User: The target is ribosome-binding factor A from Microthrixaceae: MSRRRSTRQQATGPGRPFQRTDRIGETIRELVAGELERIGDERLDLVTITSADVDGDLARARVYYSAMLAGAEGRLDEVIEALDELRWPLQKVINRNIRARKTPQISFERDTSIEAGLRIEEVLAGLKATDEEE
The starting design is an 85-residue minibinder: DKIKIIIYIIKVIARVYLKNYQKNKSSEDLEAYIEFYSFLKYLETNPKDEKELIKELKKKKKKLEKINPFGAKKLEKIIKYLEKQ

Here is the predicted structure of the unmutated complex.
């Protein structure tokens, strides 16, 4: 029983086709996020797995995470340590659930771009003292 | 500020649903995005204190339990974090 969500029908959006590696990355993100919820390691409380970027040769997947609470509390080292300890258990889940000739090897990276994007929005909202529409 | 951090966590959750929808066009991901985005806009205009935030989180979690159980579980974790202090 590897999957609880219904299989999505492939829908091709205008302008840019949905890539095979995008589907694999989406599956990896879901598997990692789901397994971390099952494990329940408190060092990872409120850590969000934001995406997984799979190399074109399927050799590697970079799994991005956001850890805003841990960052604010000075506990990022705990998050990094927990993810490092859980890397192999998570890799085993991926190995069991990915049906391809090659299974990407995961690594973790903090998603600073999503966090920076949220900060830019906050700055822009504070600058919204102009009469212009947004 | 704990309330501000929780709002940011909800923003990240919503952004993940949106990014997934952009890639897969799943109606489930779009519906989840809309639910979290509308909740987020409500919270941004009216976070008075942690008690009120917890109350609104519980109300939203209950609404989501049958529609988006995974999203409801994310809210439950936020509620438990806030209640532990």
Where do they meet?

Expert: Binder helix 1 crosses the target's nonpolar L46, M68, L69 and I114 and its strand residues T48 and T50, reaching F18 and E26. Binder helix 4 lies against target E37, L46 and L69. All structures and binding effects here, however plausible, are computed rather than measured. Each variant is built on and compared with the incumbent, the best design so far.

User: What do Y8→F and K77→E do?

Expert: They give a much poorer predicted binder, with no reliable placement. The mutations remove binder Y8's means of hydrogen bonding to target E122 and reverse the charge that pairs with target E37. Either could be responsible.

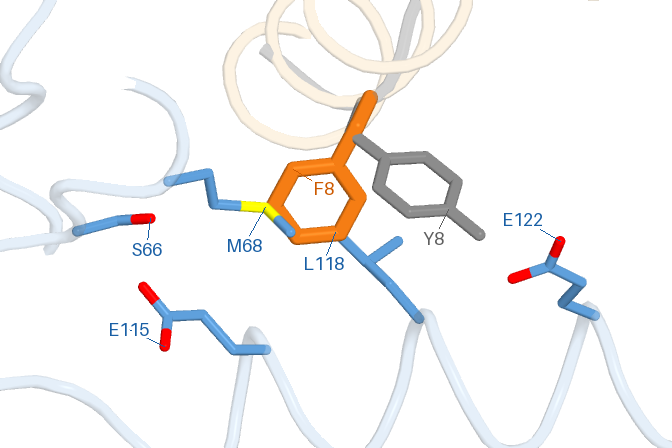
Y8→F overlaid on the earlier pose near target M68 and E122, with the old side chain gray, the new orange and target residues blue. Each close-up shows one of several predicted models, with close polar atoms joined by dashes; the text counts only contacts that most of the models share.

User: And K4→L with I9→H?

Expert: Predicted binding is about level, so the incumbent stays. Position 4 loses its salt bridge to target E122, which seems dispensable, while histidine takes over isoleucine's contact with target L46.

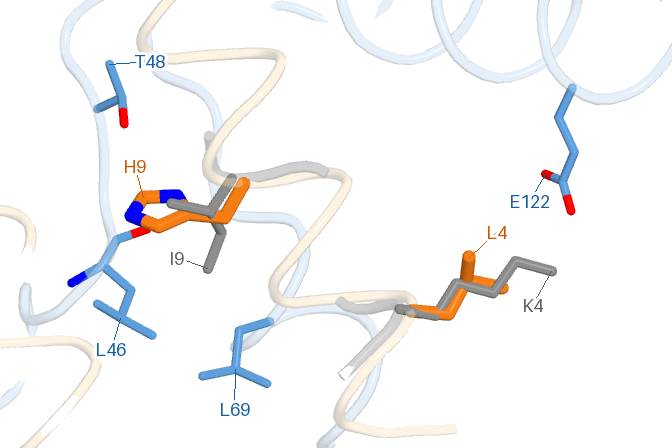
K4→L and I9→H with target L46 and E122.

User: What about N20→R?

Expert: This is a poorer predicted binder. Asparagine only grazes target E26 and R29; arginine forms salt bridges with target E26 and E30 but also nears R29. That repulsion, or binder K23's lost contact with target F18, may outweigh the gain.

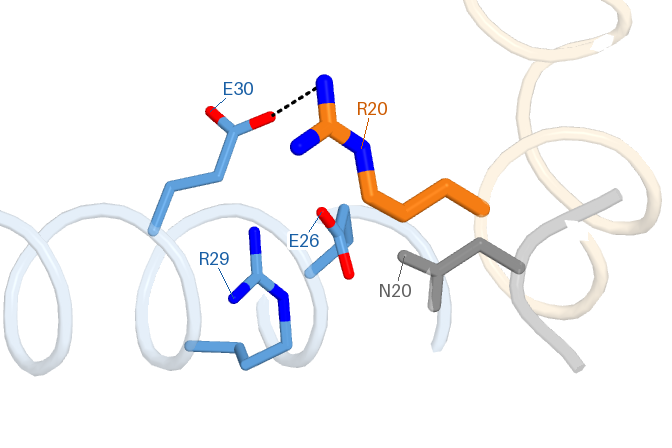
N20→R among target E26, R29 and E30.

User: How does E28→D fare?

Expert: It is a comparable predicted binder and is not kept. Neither acid at this helix 2 position steadily touches the target.

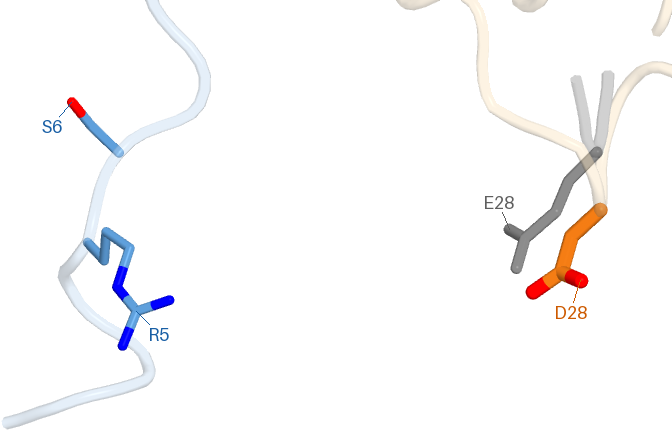
E28→D with target R5 and S6.

User: And K23→I?

Expert: It is a better predicted binder and becomes the incumbent. Lysine rests against target F18, whereas isoleucine meets both F18 and E26. A branched, nonpolar side chain probably suits the aromatic ring better.

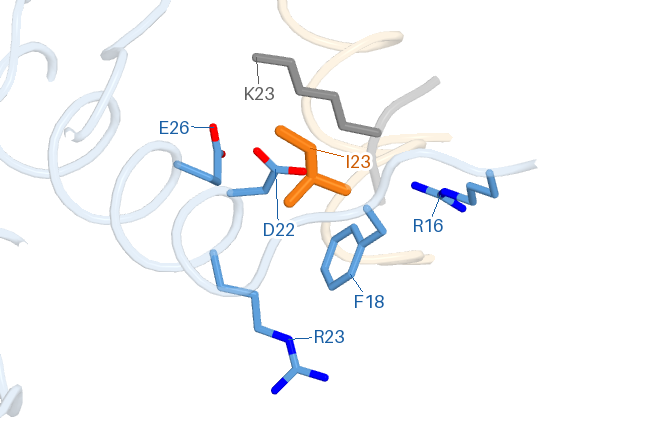
K23→I near target F18 and E26.

User: What comes of R15→Y with K74→F?

Expert: A far poorer predicted binder, in a shifted pose. Binder R15 lies against target I114 and L118 and pairs with E121; tyrosine meets target L46 and L69 instead. Position 74 moves from the edge of target V47 and T48 to I120 and V123. The lost charges or added rings may disfavor the original arrangement.

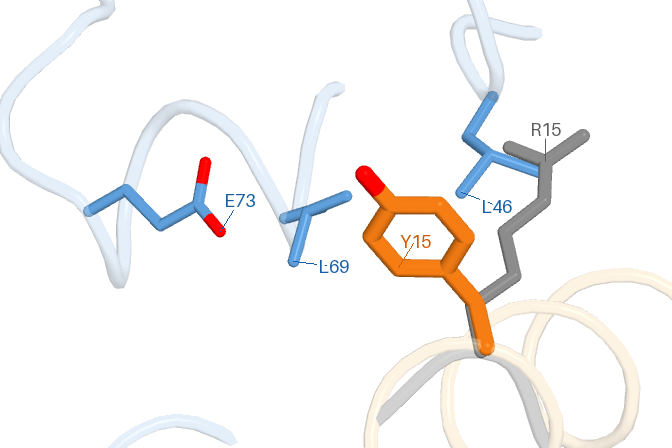
R15→Y near target L46 and L69, with the old binder overlaid on the new pose.

User: What about I5→F and K77→D?

Expert: The variant is a much poorer predicted binder and has no dependable pose. Phenylalanine may crowd target L69, where isoleucine fits, and aspartate puts a negative charge where lysine bridges target E37 and D45. Both variants with an acid at 77 fare badly, though neither isolates it.

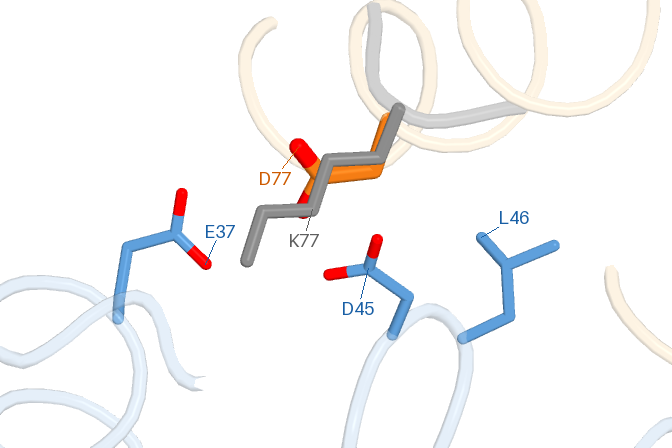
K77→D overlaid on the earlier pose near target E37 and D45.

User: And K74→Y alone?

Expert: It makes a far poorer predicted binder, whose placement is uncertain. Lysine only brushes target V47 and T48, so lost contacts explain little. There may be no room for a ring, which would also fit the K74→F variant.

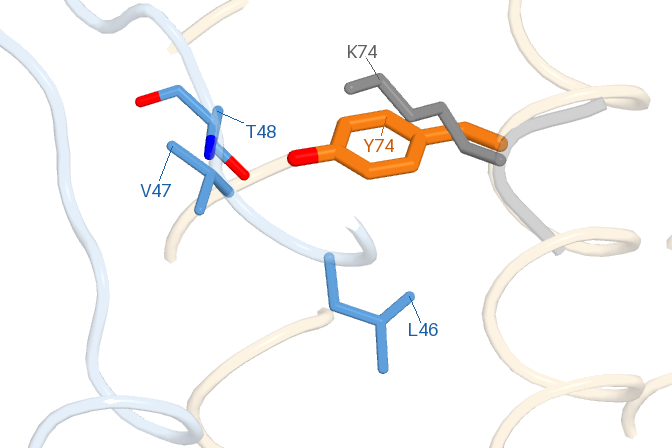
K74→Y overlaid on the earlier pose near target V47 and T48.

User: How do I5→A and K19→E fare?

Expert: The result is a much poorer predicted binder. Alanine scarcely reaches target L69, isoleucine's packing partner, while position 19 stays marginal beside target T50. The pose moves, breaking salt bridges to target E121 and D45. Lost packing is a plausible cause, but the charge reversal may contribute.

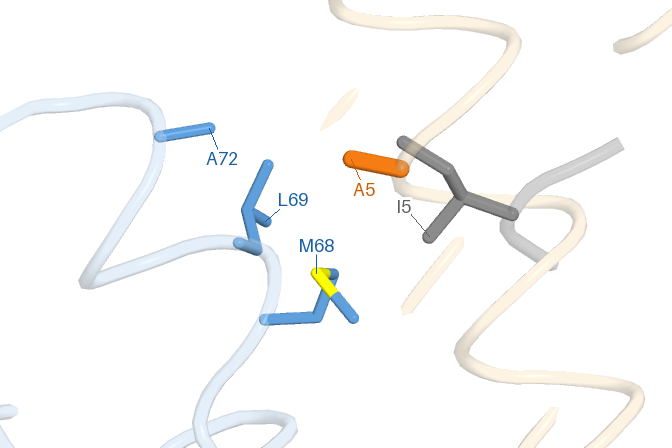
I5→A near target M68, L69 and A72.

User: What about K11→E with I23→K?

Expert: This is a poorer predicted binder. Position 11 still touches target L118 but loses its salt bridge to E121. Lysine at 23 undoes the earlier gain, holding neither target F18 nor E26.

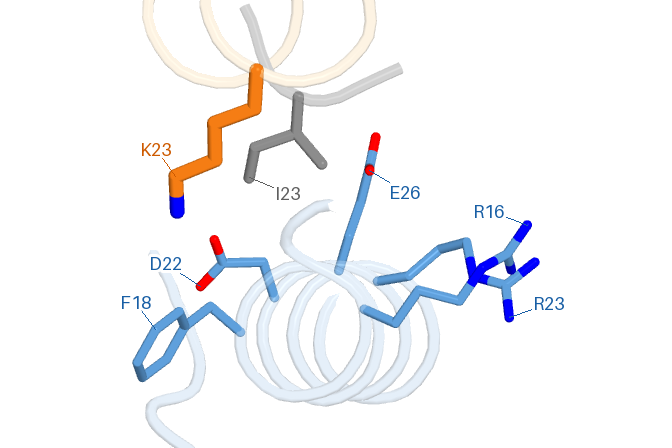
I23→K near target F18 and E26.

User: And N24→T?

Expert: Predicted binding hardly changes, and the incumbent stands. Asparagine skims target E26, and threonine is similarly peripheral beside target R23 and E26.

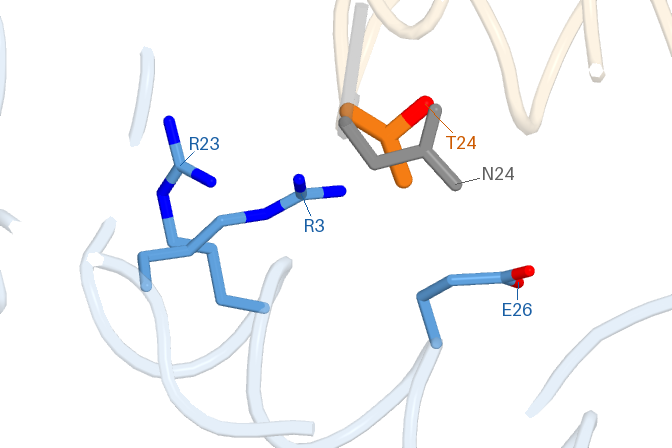
N24→T near target R23 and E26.

User: What do V16→A and Q22→N do?

Expert: They yield a far poorer predicted binder, with an altered pose. Valine sits against target R29 and T50, while alanine only grazes R29 and T48. Position 22 has no stable contact either way, so lost packing at 16 is the likelier cause.

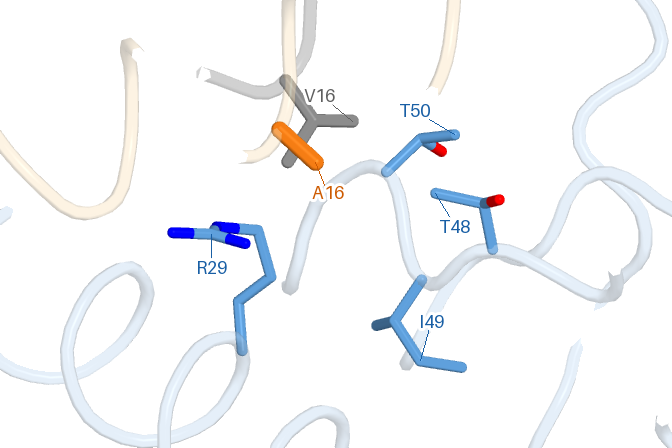
V16→A near target R29, T48 and T50.

User: What about Y8→N and L43→S?

Expert: The pair gives a better predicted binder, and both mutations carry forward. Position 8 trades target E122 for M68 and L118, and binder I5 gains target A72. Position 43, in helix 2, has no steady contact before or after. A smaller residue at 8 may let helix 1 settle, but neither mutation can be credited alone.

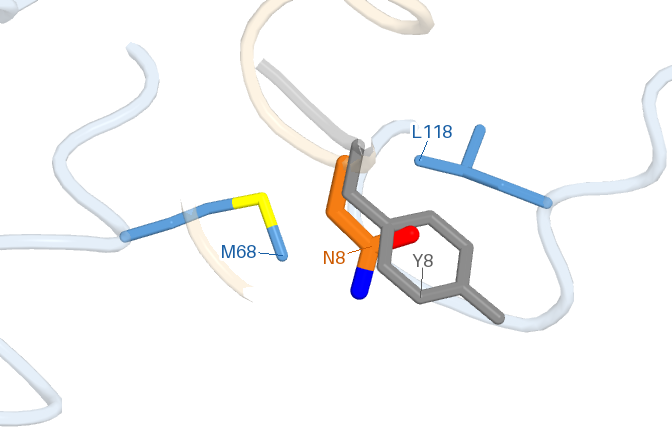
Y8→N near target M68 and L118, with the old binder overlaid on the new pose.

User: And Y21→G with Y81→L?

Expert: That is a poorer predicted binder, and its pose shifts. Glycine loses tyrosine's contact with target T130 and may loosen helix 1. Leucine at 81 keeps target L69 but gives up L46.

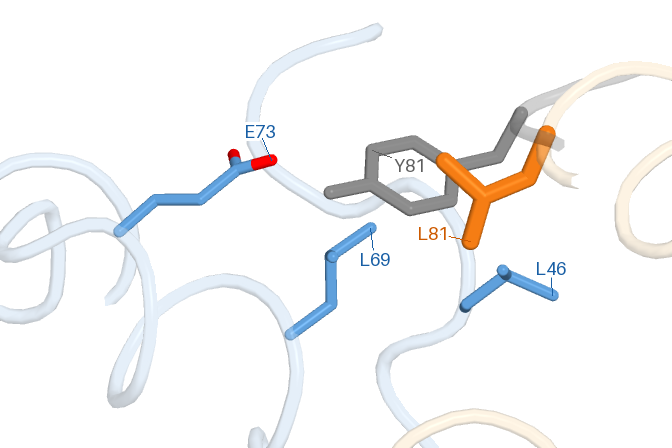
Y81→L near target L46, L69 and E73.

User: How do L18→N and Y21→N fare?

Expert: They make a much poorer predicted binder that cannot be placed with confidence. Binder L18 and Y21 lie against target G126 and T130, respectively. Asparagine, small, polar and a weak helix former, probably replaces that packing badly.

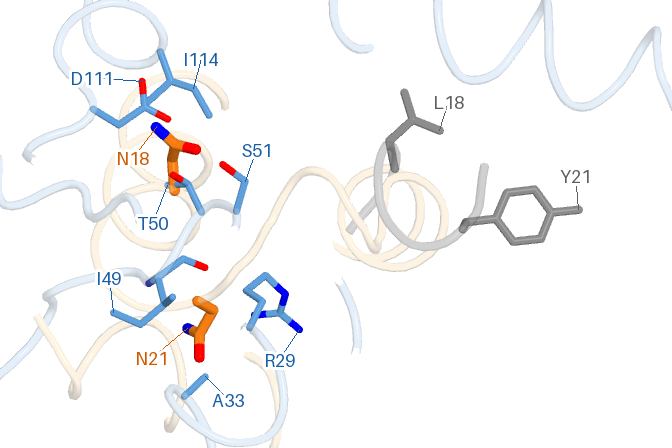
L18→N and Y21→N overlaid on the earlier pose, with target R29, T50 and I114.

User: What about F70→I and K73→R?

Expert: The variant is a similar predicted binder and is not adopted. Isoleucine loses most of phenylalanine's contact with target G34 and E37, while arginine turns a faint touch on E37 into a salt bridge. The effects may cancel.

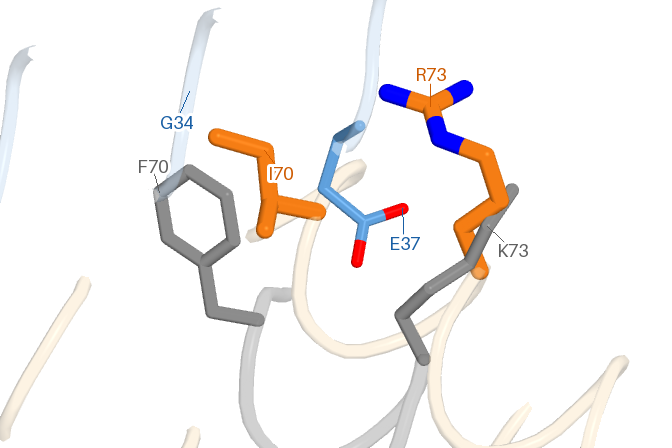
F70→I and K73→R near target G34 and E37.

User: And V16→I?

Expert: It is a poorer predicted binder. Both residues meet target R29 and T50, so the local contacts do not explain it. Binder I5 switches from target A72 to M68, suggesting that the extra bulk nudges the helix.

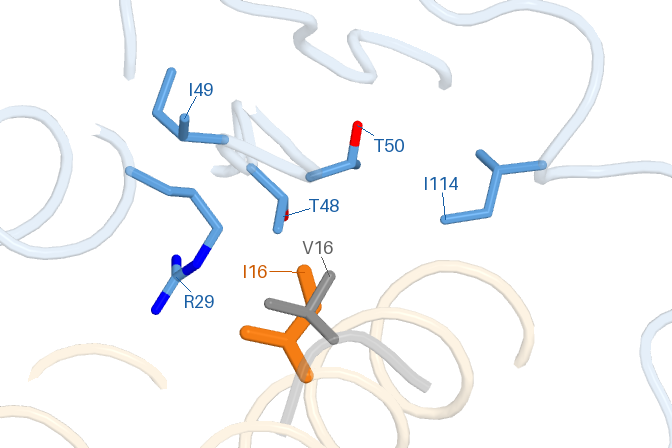
V16→I near target R29 and T50.

User: What do N20→S and I78→M do?

Expert: They give a better predicted binder, the new incumbent. Where asparagine makes only glancing contact, serine hydrogen bonds to target E26 and E30, without bringing arginine's charge near R29. Methionine settles against target L46, which isoleucine hardly reaches. Binder Q22 and I23 also pick up target F18, and I23 makes a backbone hydrogen bond with target R23. Either mutation or both may drive the gain.

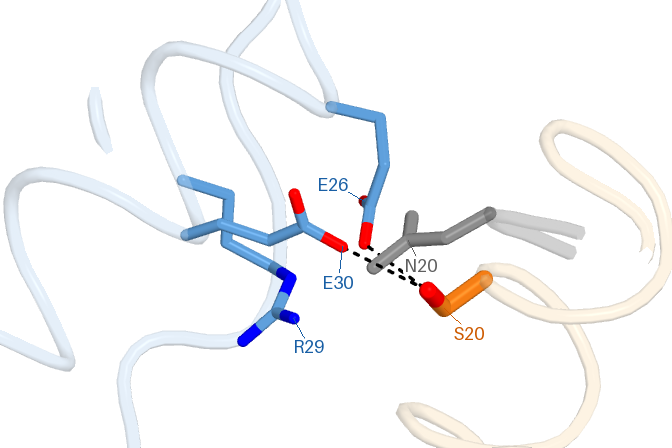
N20→S among target E26, R29 and E30.

User: Which design is best overall?

Expert: The one carrying Y8→N, N20→S, K23→I, L43→S and I78→M is a far better predicted binder than the start, with a confidently modelled interface: DKIKIIINIIKVIARVYLKSYQINKSSEDLEAYIEFYSFLKYSETNPKDEKELIKELKKKKKKLEKINPFGAKKLEKMIKYLEKQ

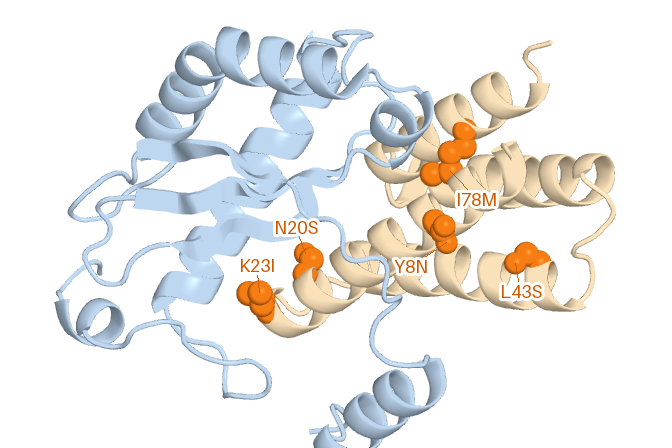
The final complex, with the target pale blue, the binder pale orange and side chains changed from the start as orange spheres.

User: What does this target want from a binder?

Expert: The predictions favor a nonpolar face on helix 1: I5 on target L69 and A72, I9 on target L46, V12 on target T48 and I114, V16 on target R29 and T50, and I23 on target F18. Size appears important at 16, where valine beats isoleucine and the variant containing alanine fares badly. Small polar residues appear to suit 8 and 20, with S20 hydrogen bonding to target E26 and E30, though each arrives with a second mutation.

On helix 4, they favor a positive K77 between target E37 and D45, with M78 on target L46 and Y81 on target L69. Binder positions 4, 9, 24, 28, 70 and 73 tolerate the changes tried.

They argue against arginine at 20 and an aromatic ring at 74. On the less direct evidence of paired mutations, they also disfavor acids at 11 or 77, replacing R15 with tyrosine, and trimming the packing side chains at 5, 18, 21 and 81.